The target is a MerR family transcriptional regulator from Secundilactobacillus.

Target sequence: MNTEEHDAFATFSKKVNWHLGIGDVSAATGVSQSQLRYWEQKGYISSEKVNGQNRKYSYETLIRVFMINNYIQQGFTLGAAEKKAAAHRETMELLKRSMVDRFQGISKIDGYPAINLGFVDDQQTEILYLVVKEDRTDVKIVEQD

Starting antibody Fv: VH: QVQLQESGPGLVKPSETLSLTCTVSGFSYKNAVFHWVRQAPGKGLEWLGVIDIDEVDEYNTPFTSRLTISVDTSKNQFSLKLSSVTAADTAVYYCARADAKDGEHWGQGTLVTVSS VL: EIVLTQSPDFQSVTPKEKVTITCRASQSFDNQLHWYQQKPDQSPKLLIKHTSTLASGIPSRFSGSGSGTDFTLTINSLEAEDAATYYCQQTWTDPYTFGQGTKLEIK

Predicted structure:
């Protein structure tokens, strides 16, 4: 991945913190506004309130609402669904940071899209690829020279 | 064909710990959520708690000090332990599995009587 | 905690007739109300999820409706096998709670 692609990825990650109204979150997730207010009261989600303005929610909060609702549909209680969503958020943050650090681009290996995760060694002789297939992802290490 | 079966002693003495096991068979356990519900004789249903294979759990508030729900994925078993039982804990205990795709499945229930 | 109060507690009903069971909640919530059937000596069985969605394999004579604090289970043209106790359940907030039950008997 060149510097331009890395910078674009970092910029995209920052843009996911858009401010959304409660109606936008409700429409996108299918969670009613009354449920969203209750979840916020419980501390499961949070918003920013600017003086004289309606509640605003981040895109990360939108994802959290979607995940909580999805776990509820799987049969979790609200409290347990929030615990699942919180654990997932931490994992996704680690994955995002790892990708910002490692991602170099997309290529093809054996006809499949392959994610280039950069050099695995200090001598910069071997590149780690994740080869994304229909039903699995394979790991390949390819010599540069 | 998901099947659930509760097992454990039918009689427990007051102040002791009630222990039950739910054995689950016939399906994949990924994304499944398990509940315990009880029903006192002649009374309605009372939800006790929930757990999944990642041990994410939650208990009904009156039971948080006495109730432990656990999972053993190697044995496909979910367990309930209720300490310091009294006659008020006499009930049929059900385990149930919820899955967004497969719906709900309940065990047959097991009666536990708390008596001296 | 949300208290669910069912009405009636008991009803004796003639086959083929329409039966209506109500569930009133102590506070308003959206569609997170479910209905269960429990026949004697059997475990509960889900009939209706999310107020009005029929569970898989449940006959179309069962239907659900309602909003806010007032919810209704309807059985159109009662069958003999519908003799059972019926429970509403809310899953909107913790703890999940059930109504006290409505027992239906066949005349």
């Amino acid at each position: 991945m060149n510097t331009e692609e890395h910078d674009a990825f970092a910029t995209f990650s920052k843009k996911v913190n858009w401010h959304l109204g409660i109606g936008d979150v409700s429409a996108a997730t299918g969670v009613s506004q009354s449920q969203l207010r209750y979840w916020e009261q419980k501390g499961y989600i949070s918003s920013e309130k600017v003086n004289g303005q309606n509640r605003k929610y981040s895109y990360e909060t939108l994802i959290r609402v979607f995940m909580i609702n999805n776990y509820i549909q799987q049969g979790f209680t609200l409290g347990a669904a929030e615990k699942k969503a919180a654990a997932h958020r931490e994992t996704m943050e680690l994955l995002k940071r790892s990708m910002v650090d490692r991602f170099q681009g997309i290529s093809k290996i054996d006809g499949y899209p392959a994610i280039n995760l950069g050099f695995v060694d200090d001598q910069q002789t071997e590149i780690l690829y994740l080869v994304v297939k229909e039903d699995r992802t394979d790991v390949k290490i390819v010599e540069q020279d | 064909q998901v099947q659930l079966q509760e097992s454990g002693p039918g009689l427990v003495k007051p102040s002791e710990t009630l222990s039950l096991t739910c054995t689950v068979s016939g399906f994949s356990y990924k994304n499944a959520v398990f509940h315990w519900v009880r029903q006192a004789p002649g009374k309605g249903l009372e939800w006790l708690g929930v757990i999944d294979i990642d041990e994410v759990d939650e208990y009904n508030t009156p039971f948080t000090s006495r109730l432990t729900i656990s999972v053993d994925t190697s044995k496909n078993q979910f367990s309930l332990k209720l300490s310091s039982v009294t006659a008020a804990d006499t009930a049929v205990y059900y385990c149930a599995r919820a899955d967004a795709k497969d719906g709900e499945h309940w065990g047959q229930g097991t009666l536990v009587t708390v008596s001296s | 905690e949300i208290v669910l109060t069912q009405s009636p507690d008991f009803q004796s009903v003639t086959p083929k007739e329409k039966v209506t069971i109500t569930c009133r909640a102590s506070q308003s919530f959206d569609n997170q109300l479910h209905w269960y059937q429990q026949k004697p000596d059997q475990s509960p069985k889900l009939l209706i999820k999310h107020t009005s969605t029929l569970a898989s394999g449940i006959p179309s004579r069962f239907s659900g409706s309602g909003s806010g604090t007032d919810f209704t289970l309807t059985i159109n043209s009662l069958e003999a096998e519908d003799a059972a106790t019926y429970y509403c359940q809310q899953t909107w907030t913790d703890p999940y709670t059930f109504g006290q039950g409505t027992k239906l008997e066949i005349k």

All structures here are computed models, and the binding outcomes are predictions drawn from them, not measurements.

What happens when H:D54Q, H:A100H, L:D30L and L:D94S are made together? (H: and L: mark the antibody's heavy and light chains, target residues have no prefix, and each chain is numbered sequentially.) H:Asp54 forms a salt bridge with Lys84, and H:Ala100 grazes Gln73 and Gln74. L:Asp30 hydrogen-bonds to Ser32 and Ser34, while L:Asp94 rests against Leu78 and bonds to the backbone of Leu78 and Gly79.

The result is a large predicted loss against the parent, meaning the best design so far. The variant cannot be placed reliably on the target. Stripping out these carboxylates probably costs polar anchors, but no single substitution can be blamed.

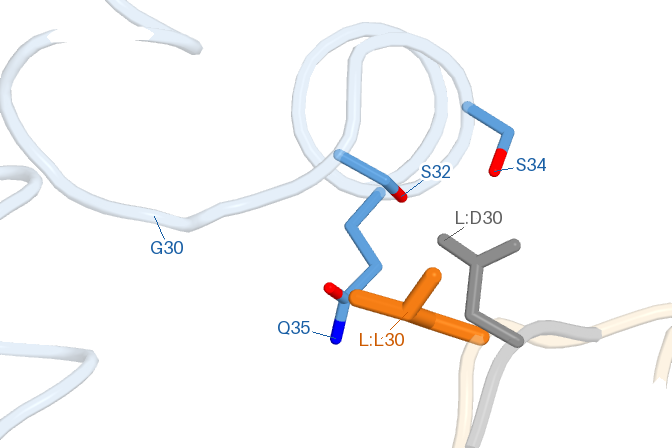
L:D30L is overlaid on the parent's pose near Ser32, Ser34 and Gln35, with the old side chain gray, the new one orange and target residues blue. Only one of the repeated predictions is pictured each time, with dashes for its possible hydrogen bonds; the text counts only contacts that most of the models share.

What does H:D52E do to an aspartate that lies against Phe76 and pairs with Lys84? It brings a large predicted loss and leaves the binding mode uncertain. The charge is unchanged, so the likely problem is reach: an extra methylene may not fit where the side chain must meet both ring and lysine.

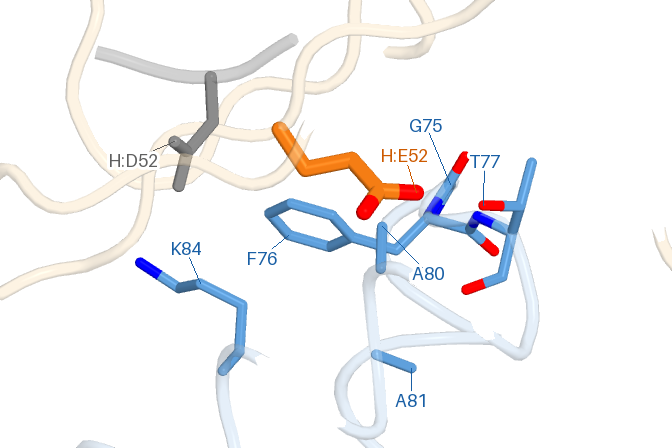
H:D52E is overlaid on the parent's pose near Phe76, Ala80 and Lys84.

How does L:D94T fare, replacing the aspartate that holds the backbone of Leu78 and Gly79? The predicted loss is large, and no dependable complex emerges. A carboxylate is well suited to accepting hydrogen bonds from neighboring backbone amides, a job that neutral, branched threonine probably cannot take over.

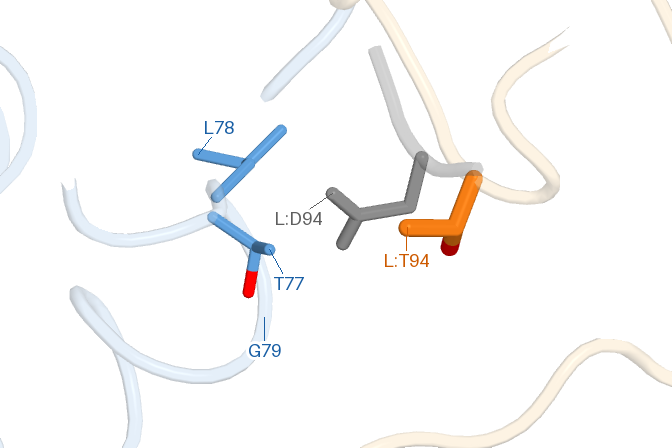
L:D94T is shown beside Thr77, Leu78 and Gly79.

H:His35 hydrogen-bonds to the backbone of Gly75, so what follows from H:H35Q? A predicted loss follows, though a milder one than those above, and the variant's placement is unclear. Glutamine can also donate a hydrogen bond, but the rigid histidine ring may aim its donor more precisely.

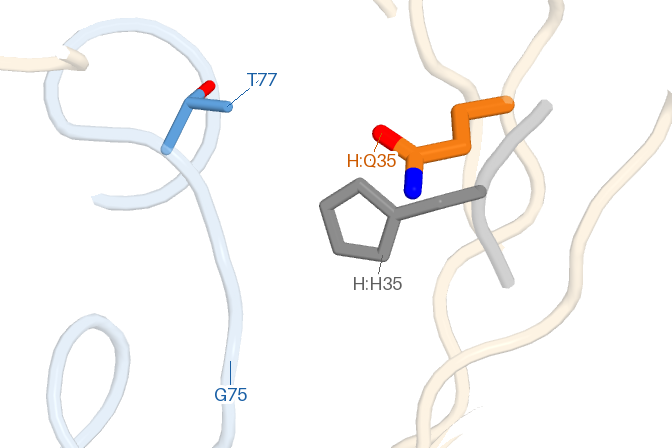
H:H35Q appears with Gly75 and Thr77.

What about L:Y96E, at a tyrosine that leans on Thr77 and bonds to the backbone of Phe76? This variant shows a large predicted loss, with no settled arrangement on the target. Glutamate gives up the aromatic surface and probably brings an unpaired charge close to backbone carbonyls.

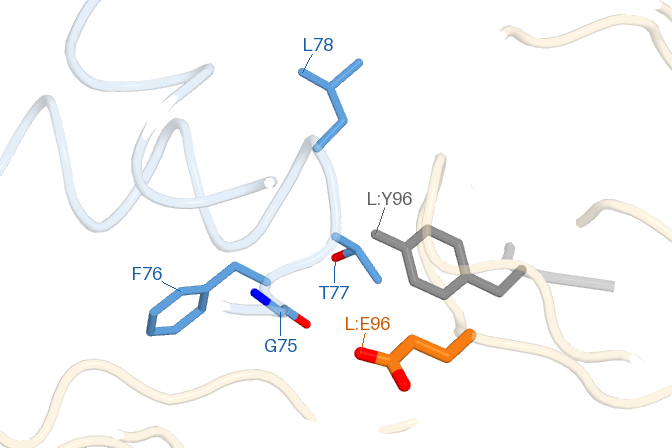
L:Y96E is shown against the target segment from Gly75 to Leu78.

What comes of L:Q32L, where the glutamine only brushes Gln35 and Gln73? It gives a predicted gain, and this variant becomes the parent. The leucine merely skims Gln35, so direct contacts do not explain the improvement.

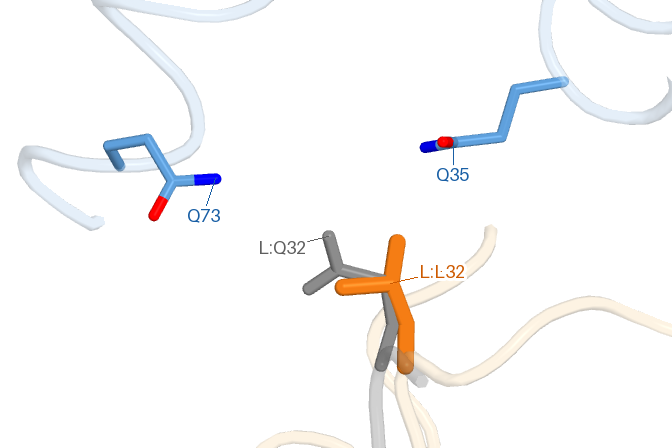
L:Q32L is drawn with Gln35 and Gln73.

Does H:K101I matter, given that the lysine has no lasting contact with the target? On this parent it produces a large predicted loss, and the complex no longer takes a well-defined form. No lost contact accounts for that, although an indirect effect on the shape of CDR-H3 is possible.

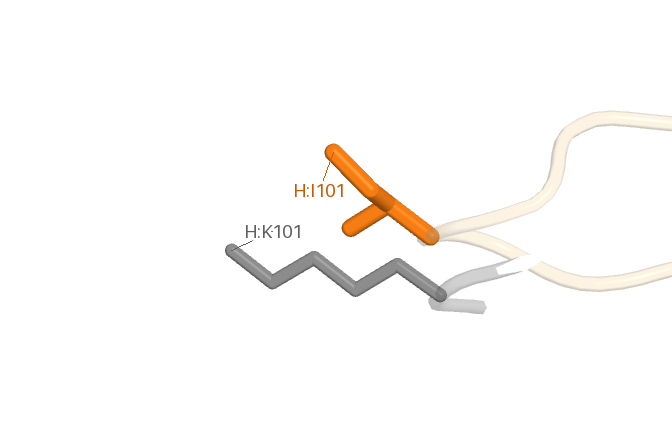
H:K101I is shown with no target residue near enough to draw.

How does H:V56T play out, at a valine nestled against Ala80, Lys83 and Lys84? The answer is a predicted gain, and the substitution is carried forward. Threonine touches the same residues. It keeps valine's branched shape, and its hydroxyl may be more comfortable beside the charged lysines, though no new hydrogen bond appears at this position.

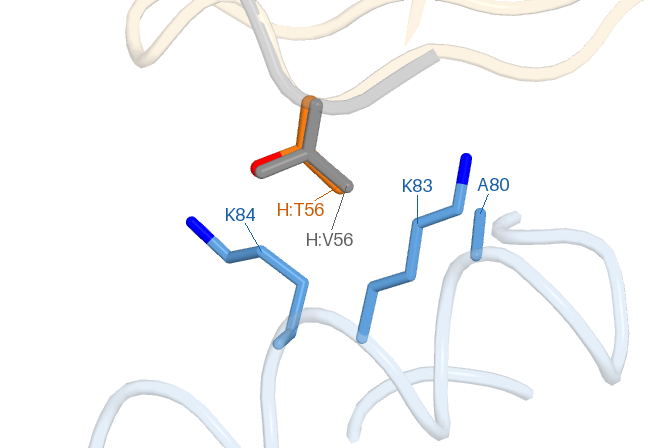
H:V56T sits among Ala80, Lys83 and Lys84.

What is the combined effect of H:D57G, H:D99G, L:D94P and L:Y96I? In the current parent, the H:Asp57 backbone bonds to Lys83, and H:Asp99 lightly touches Gln74. L:Asp94 bonds to the Gly79 backbone, while L:Tyr96 lies on Thr77 and bonds to the backbone of Gly75 and Phe76.

Together they cause a large predicted loss, with no trustworthy pose. Proline and isoleucine side chains cannot make hydrogen bonds, and the glycines may loosen their loops, but these effects cannot be separated here.

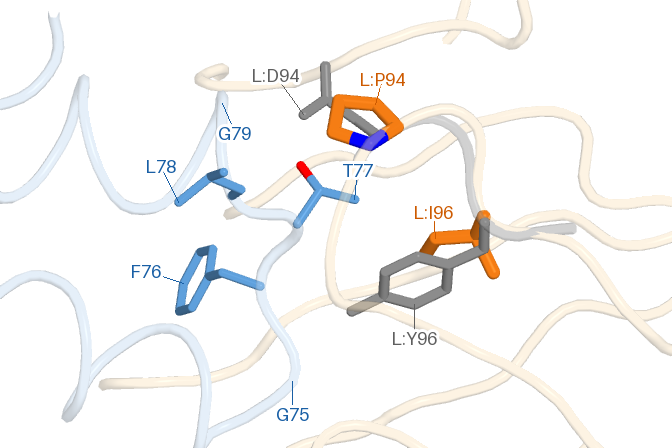
L:Y96I and L:D94P are shown along the target segment from Gly75 to Gly79.

And what of H:D57E, H:E58S, L:T93L and L:D94N as a set? H:Asp57 and L:Asp94 hold Lys83 and Gly79 as just described. H:Glu58 hydrogen-bonds to Thr77 and rests on Gly79, and L:Thr93 both touches and hydrogen-bonds to Tyr38.

The set yields a large predicted loss, and the antibody's position becomes uncertain. Losing L:Asp94 is a plausible contributor, given the L:D94T result, though any of the others could share responsibility.

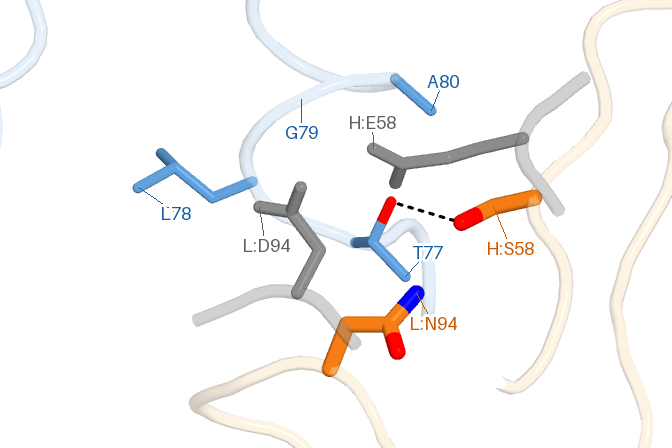
H:E58S and L:D94N appear with Thr77, Leu78, Gly79 and Ala80.

What happens with H:E58L alone, which removes the glutamate that bonds to Thr77 and rests on Gly79? A predicted gain makes this the new parent. Leucine covers Gly79 and Ala80, a small nonpolar patch that probably suits a hydrocarbon better than a charge. Nearby contacts shift too: L:Asp94 picks up a hydrogen bond to Thr77, H:Thr56 trades Ala80 for Phe76, and L:Tyr96 loses its bond to the Gly75 backbone.

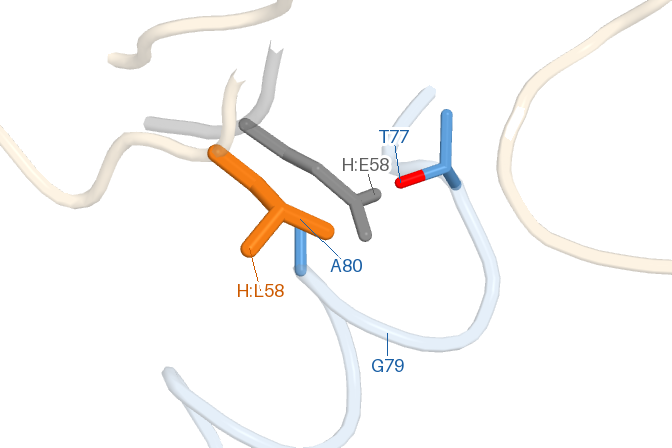
H:E58L is shown beside Thr77, Gly79 and Ala80.

How does the design respond to L:T93G, at the threonine that lies against Tyr38 and hydrogen-bonds to it? It suffers a large predicted loss. Glycine makes only glancing contact with Tyr38 and Leu78, and H:Thr56 comes away from Phe76. The missing side chain and a more flexible CDR-L3 are both likely costs.

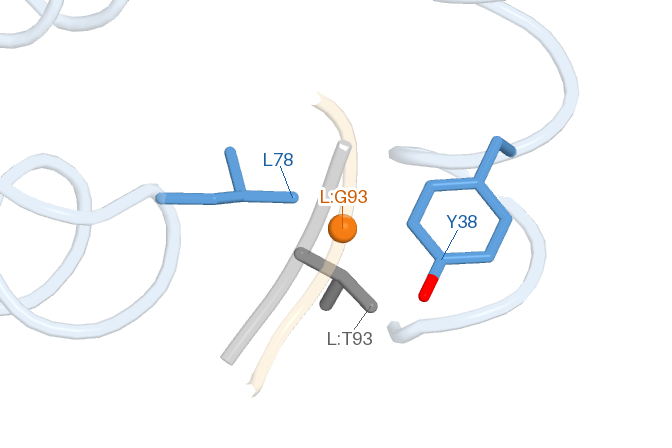
L:T93G is drawn with Tyr38 and Leu78.

What does H:K101I do on the present parent, where the lysine still has no regular partner on the target? This time the prediction is essentially unchanged, and the parent stays. Isoleucine finds no lasting contact either. The contrast with its earlier loss suggests that its effect depends on the background, which now includes H:V56T and H:E58L.

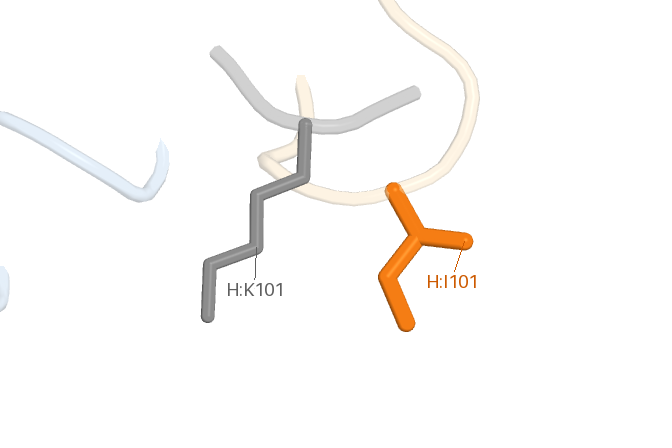
H:K101I is shown with the parent overlaid on the variant's pose and no target residue within drawing range.

H:Asp54 forms a salt bridge with Lys84, so how does H:D54E compare? It comes out about level in the prediction and is not kept. Glutamate preserves the salt bridge. This position apparently has room for a longer acid, unlike H:Asp52, which pairs with the same lysine.

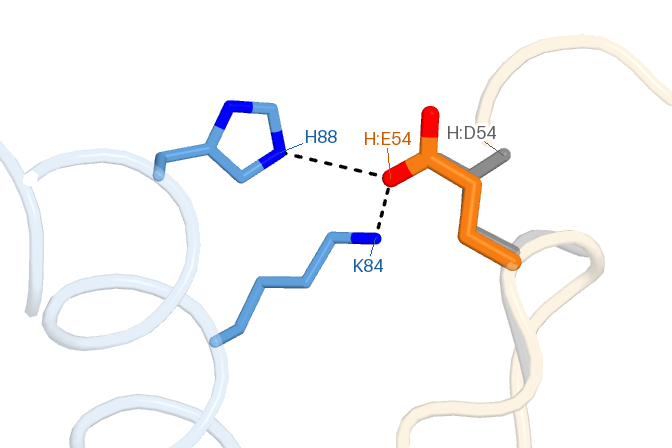
H:D54E appears with Lys84 and His88.

What is the effect of H:D57N, where the aspartate now engages Lys83 through both a backbone hydrogen bond and a salt bridge? Neither a gain nor a loss is predicted, so the parent stands. Asparagine keeps the backbone bond and drops the salt bridge, suggesting that this charge pair adds little.

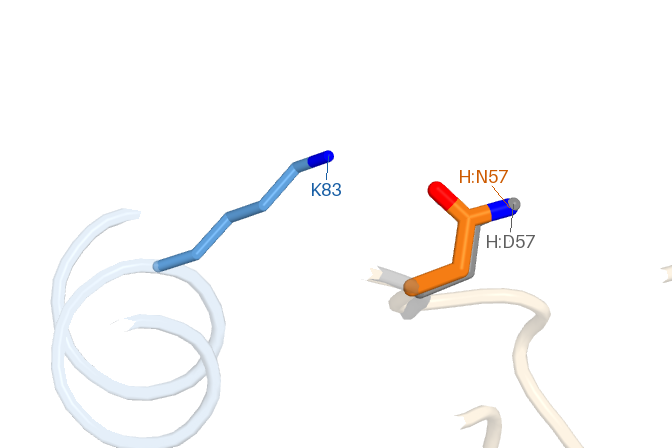
H:D57N is shown next to Lys83.

How does L:D94P fare alone, replacing an aspartate that bonds to Thr77 and the Gly79 backbone? A large predicted loss results, with no convincing placement on the target. Proline removes the carboxylate and constrains the loop. Since threonine also fares badly here, the missing carboxylate is the simplest shared explanation.

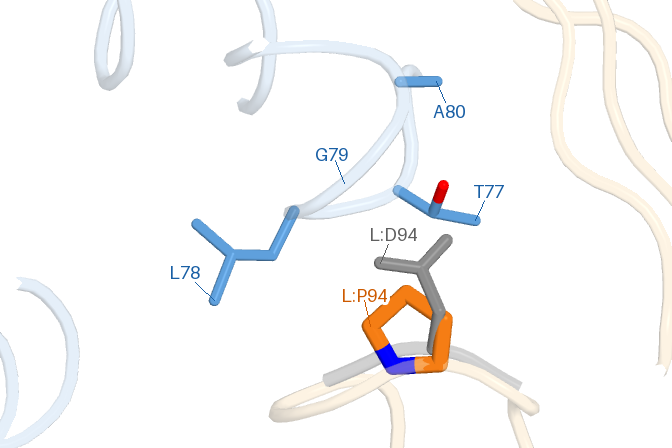
L:D94P is overlaid on the parent's pose near Thr77, Leu78, Gly79 and Ala80.

What do H:A98L, H:D99S, H:K101I and L:P95T do together? H:Ala98 just reaches Gln74 and Gly75, while H:Asp99, H:Lys101 and L:Pro95 have no consistent target contact in the parent.

They deliver a predicted gain, and all are kept. H:Ile101 now lies against Gln73 and Gln74, and the unchanged H:Ala100 settles onto Gln73 with a backbone-to-backbone hydrogen bond. The other new residues make only light contact: H:Leu98 with Gly75, H:Ser99 with Gln73 through Gly75, and L:Thr95 with Thr77. L:Asp94 gains a salt bridge with Lys42 but loses its side-chain bond to Thr77, and L:Thr93 loses its bond to Tyr38. Both CDR3 loops seem to have adjusted, and no single substitution can take the credit.

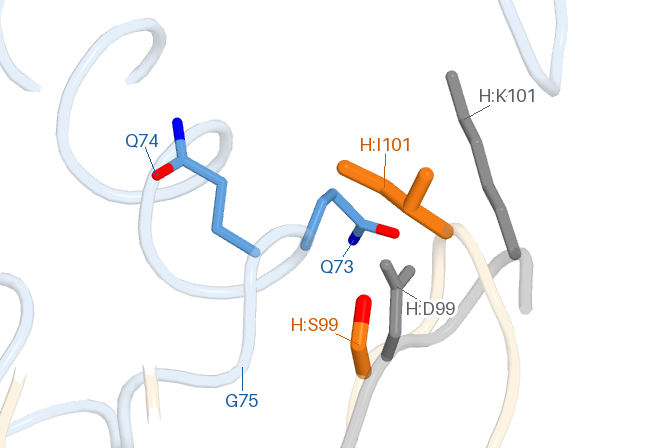
H:D99S and H:K101I are shown with Gln73, Gln74 and Gly75.

That variant is the best overall, a large predicted gain over the start. It carries H:V56T, H:E58L, H:A98L, H:D99S, H:K101I, L:Q32L and L:P95T, and its interface is modeled with confidence.

Final sequence: VH: QVQLQESGPGLVKPSETLSLTCTVSGFSYKNAVFHWVRQAPGKGLEWLGVIDIDETDLYNTPFTSRLTISVDTSKNQFSLKLSSVTAADTAVYYCARLSAIDGEHWGQGTLVTVSS VL: EIVLTQSPDFQSVTPKEKVTITCRASQSFDNLLHWYQQKPDQSPKLLIKHTSTLASGIPSRFSGSGSGTDFTLTINSLEAEDAATYYCQQTWTDTYTFGQGTKLEIK

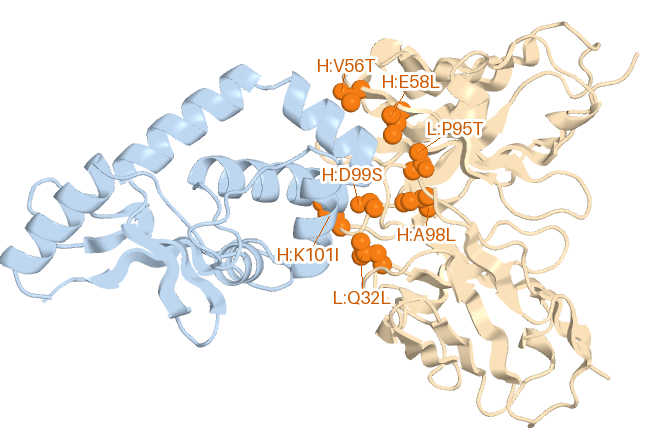
The whole final complex is shown with the target pale blue, the antibody pale orange and the side chains that differ from the start as orange spheres.

For this target, the predictions favor a binder that grips the stretch from Gln73 to Ala80, often by its backbone. The best-supported anchor is L:Asp94, which in the final model bonds to Gly79, Thr77 and Tyr44 and pairs with Lys42. Every variant that replaces it shows a large predicted loss. Histidine is favored at H:35 for the Gly75 backbone, and tyrosine at L:96 against Thr77. H:Val33 and H:Trp47 also line this stretch, while L:Trp92 covers Ser34, Gln35 and Tyr38, and L:Asp30 bonds to Ser32, though none of these is tested alone.

Near Lys84, the predictions favor acids: a short aspartate at H:52, and either aspartate or glutamate at H:54. The charge at H:57 looks optional. They also favor threonine at H:56 beside the lysines, nonpolar leucine at H:58 over Gly79 and Ala80, and, for unclear reasons, leucine at L:32. Isoleucine at H:101 reaches Gln73 and Gln74 only alongside other loop substitutions.

The changes to avoid, by these predictions, are replacing L:Asp94, lengthening H:Asp52, swapping H:His35 for glutamine, putting an acid in place of L:Tyr96 and cutting L:Thr93 back to glycine.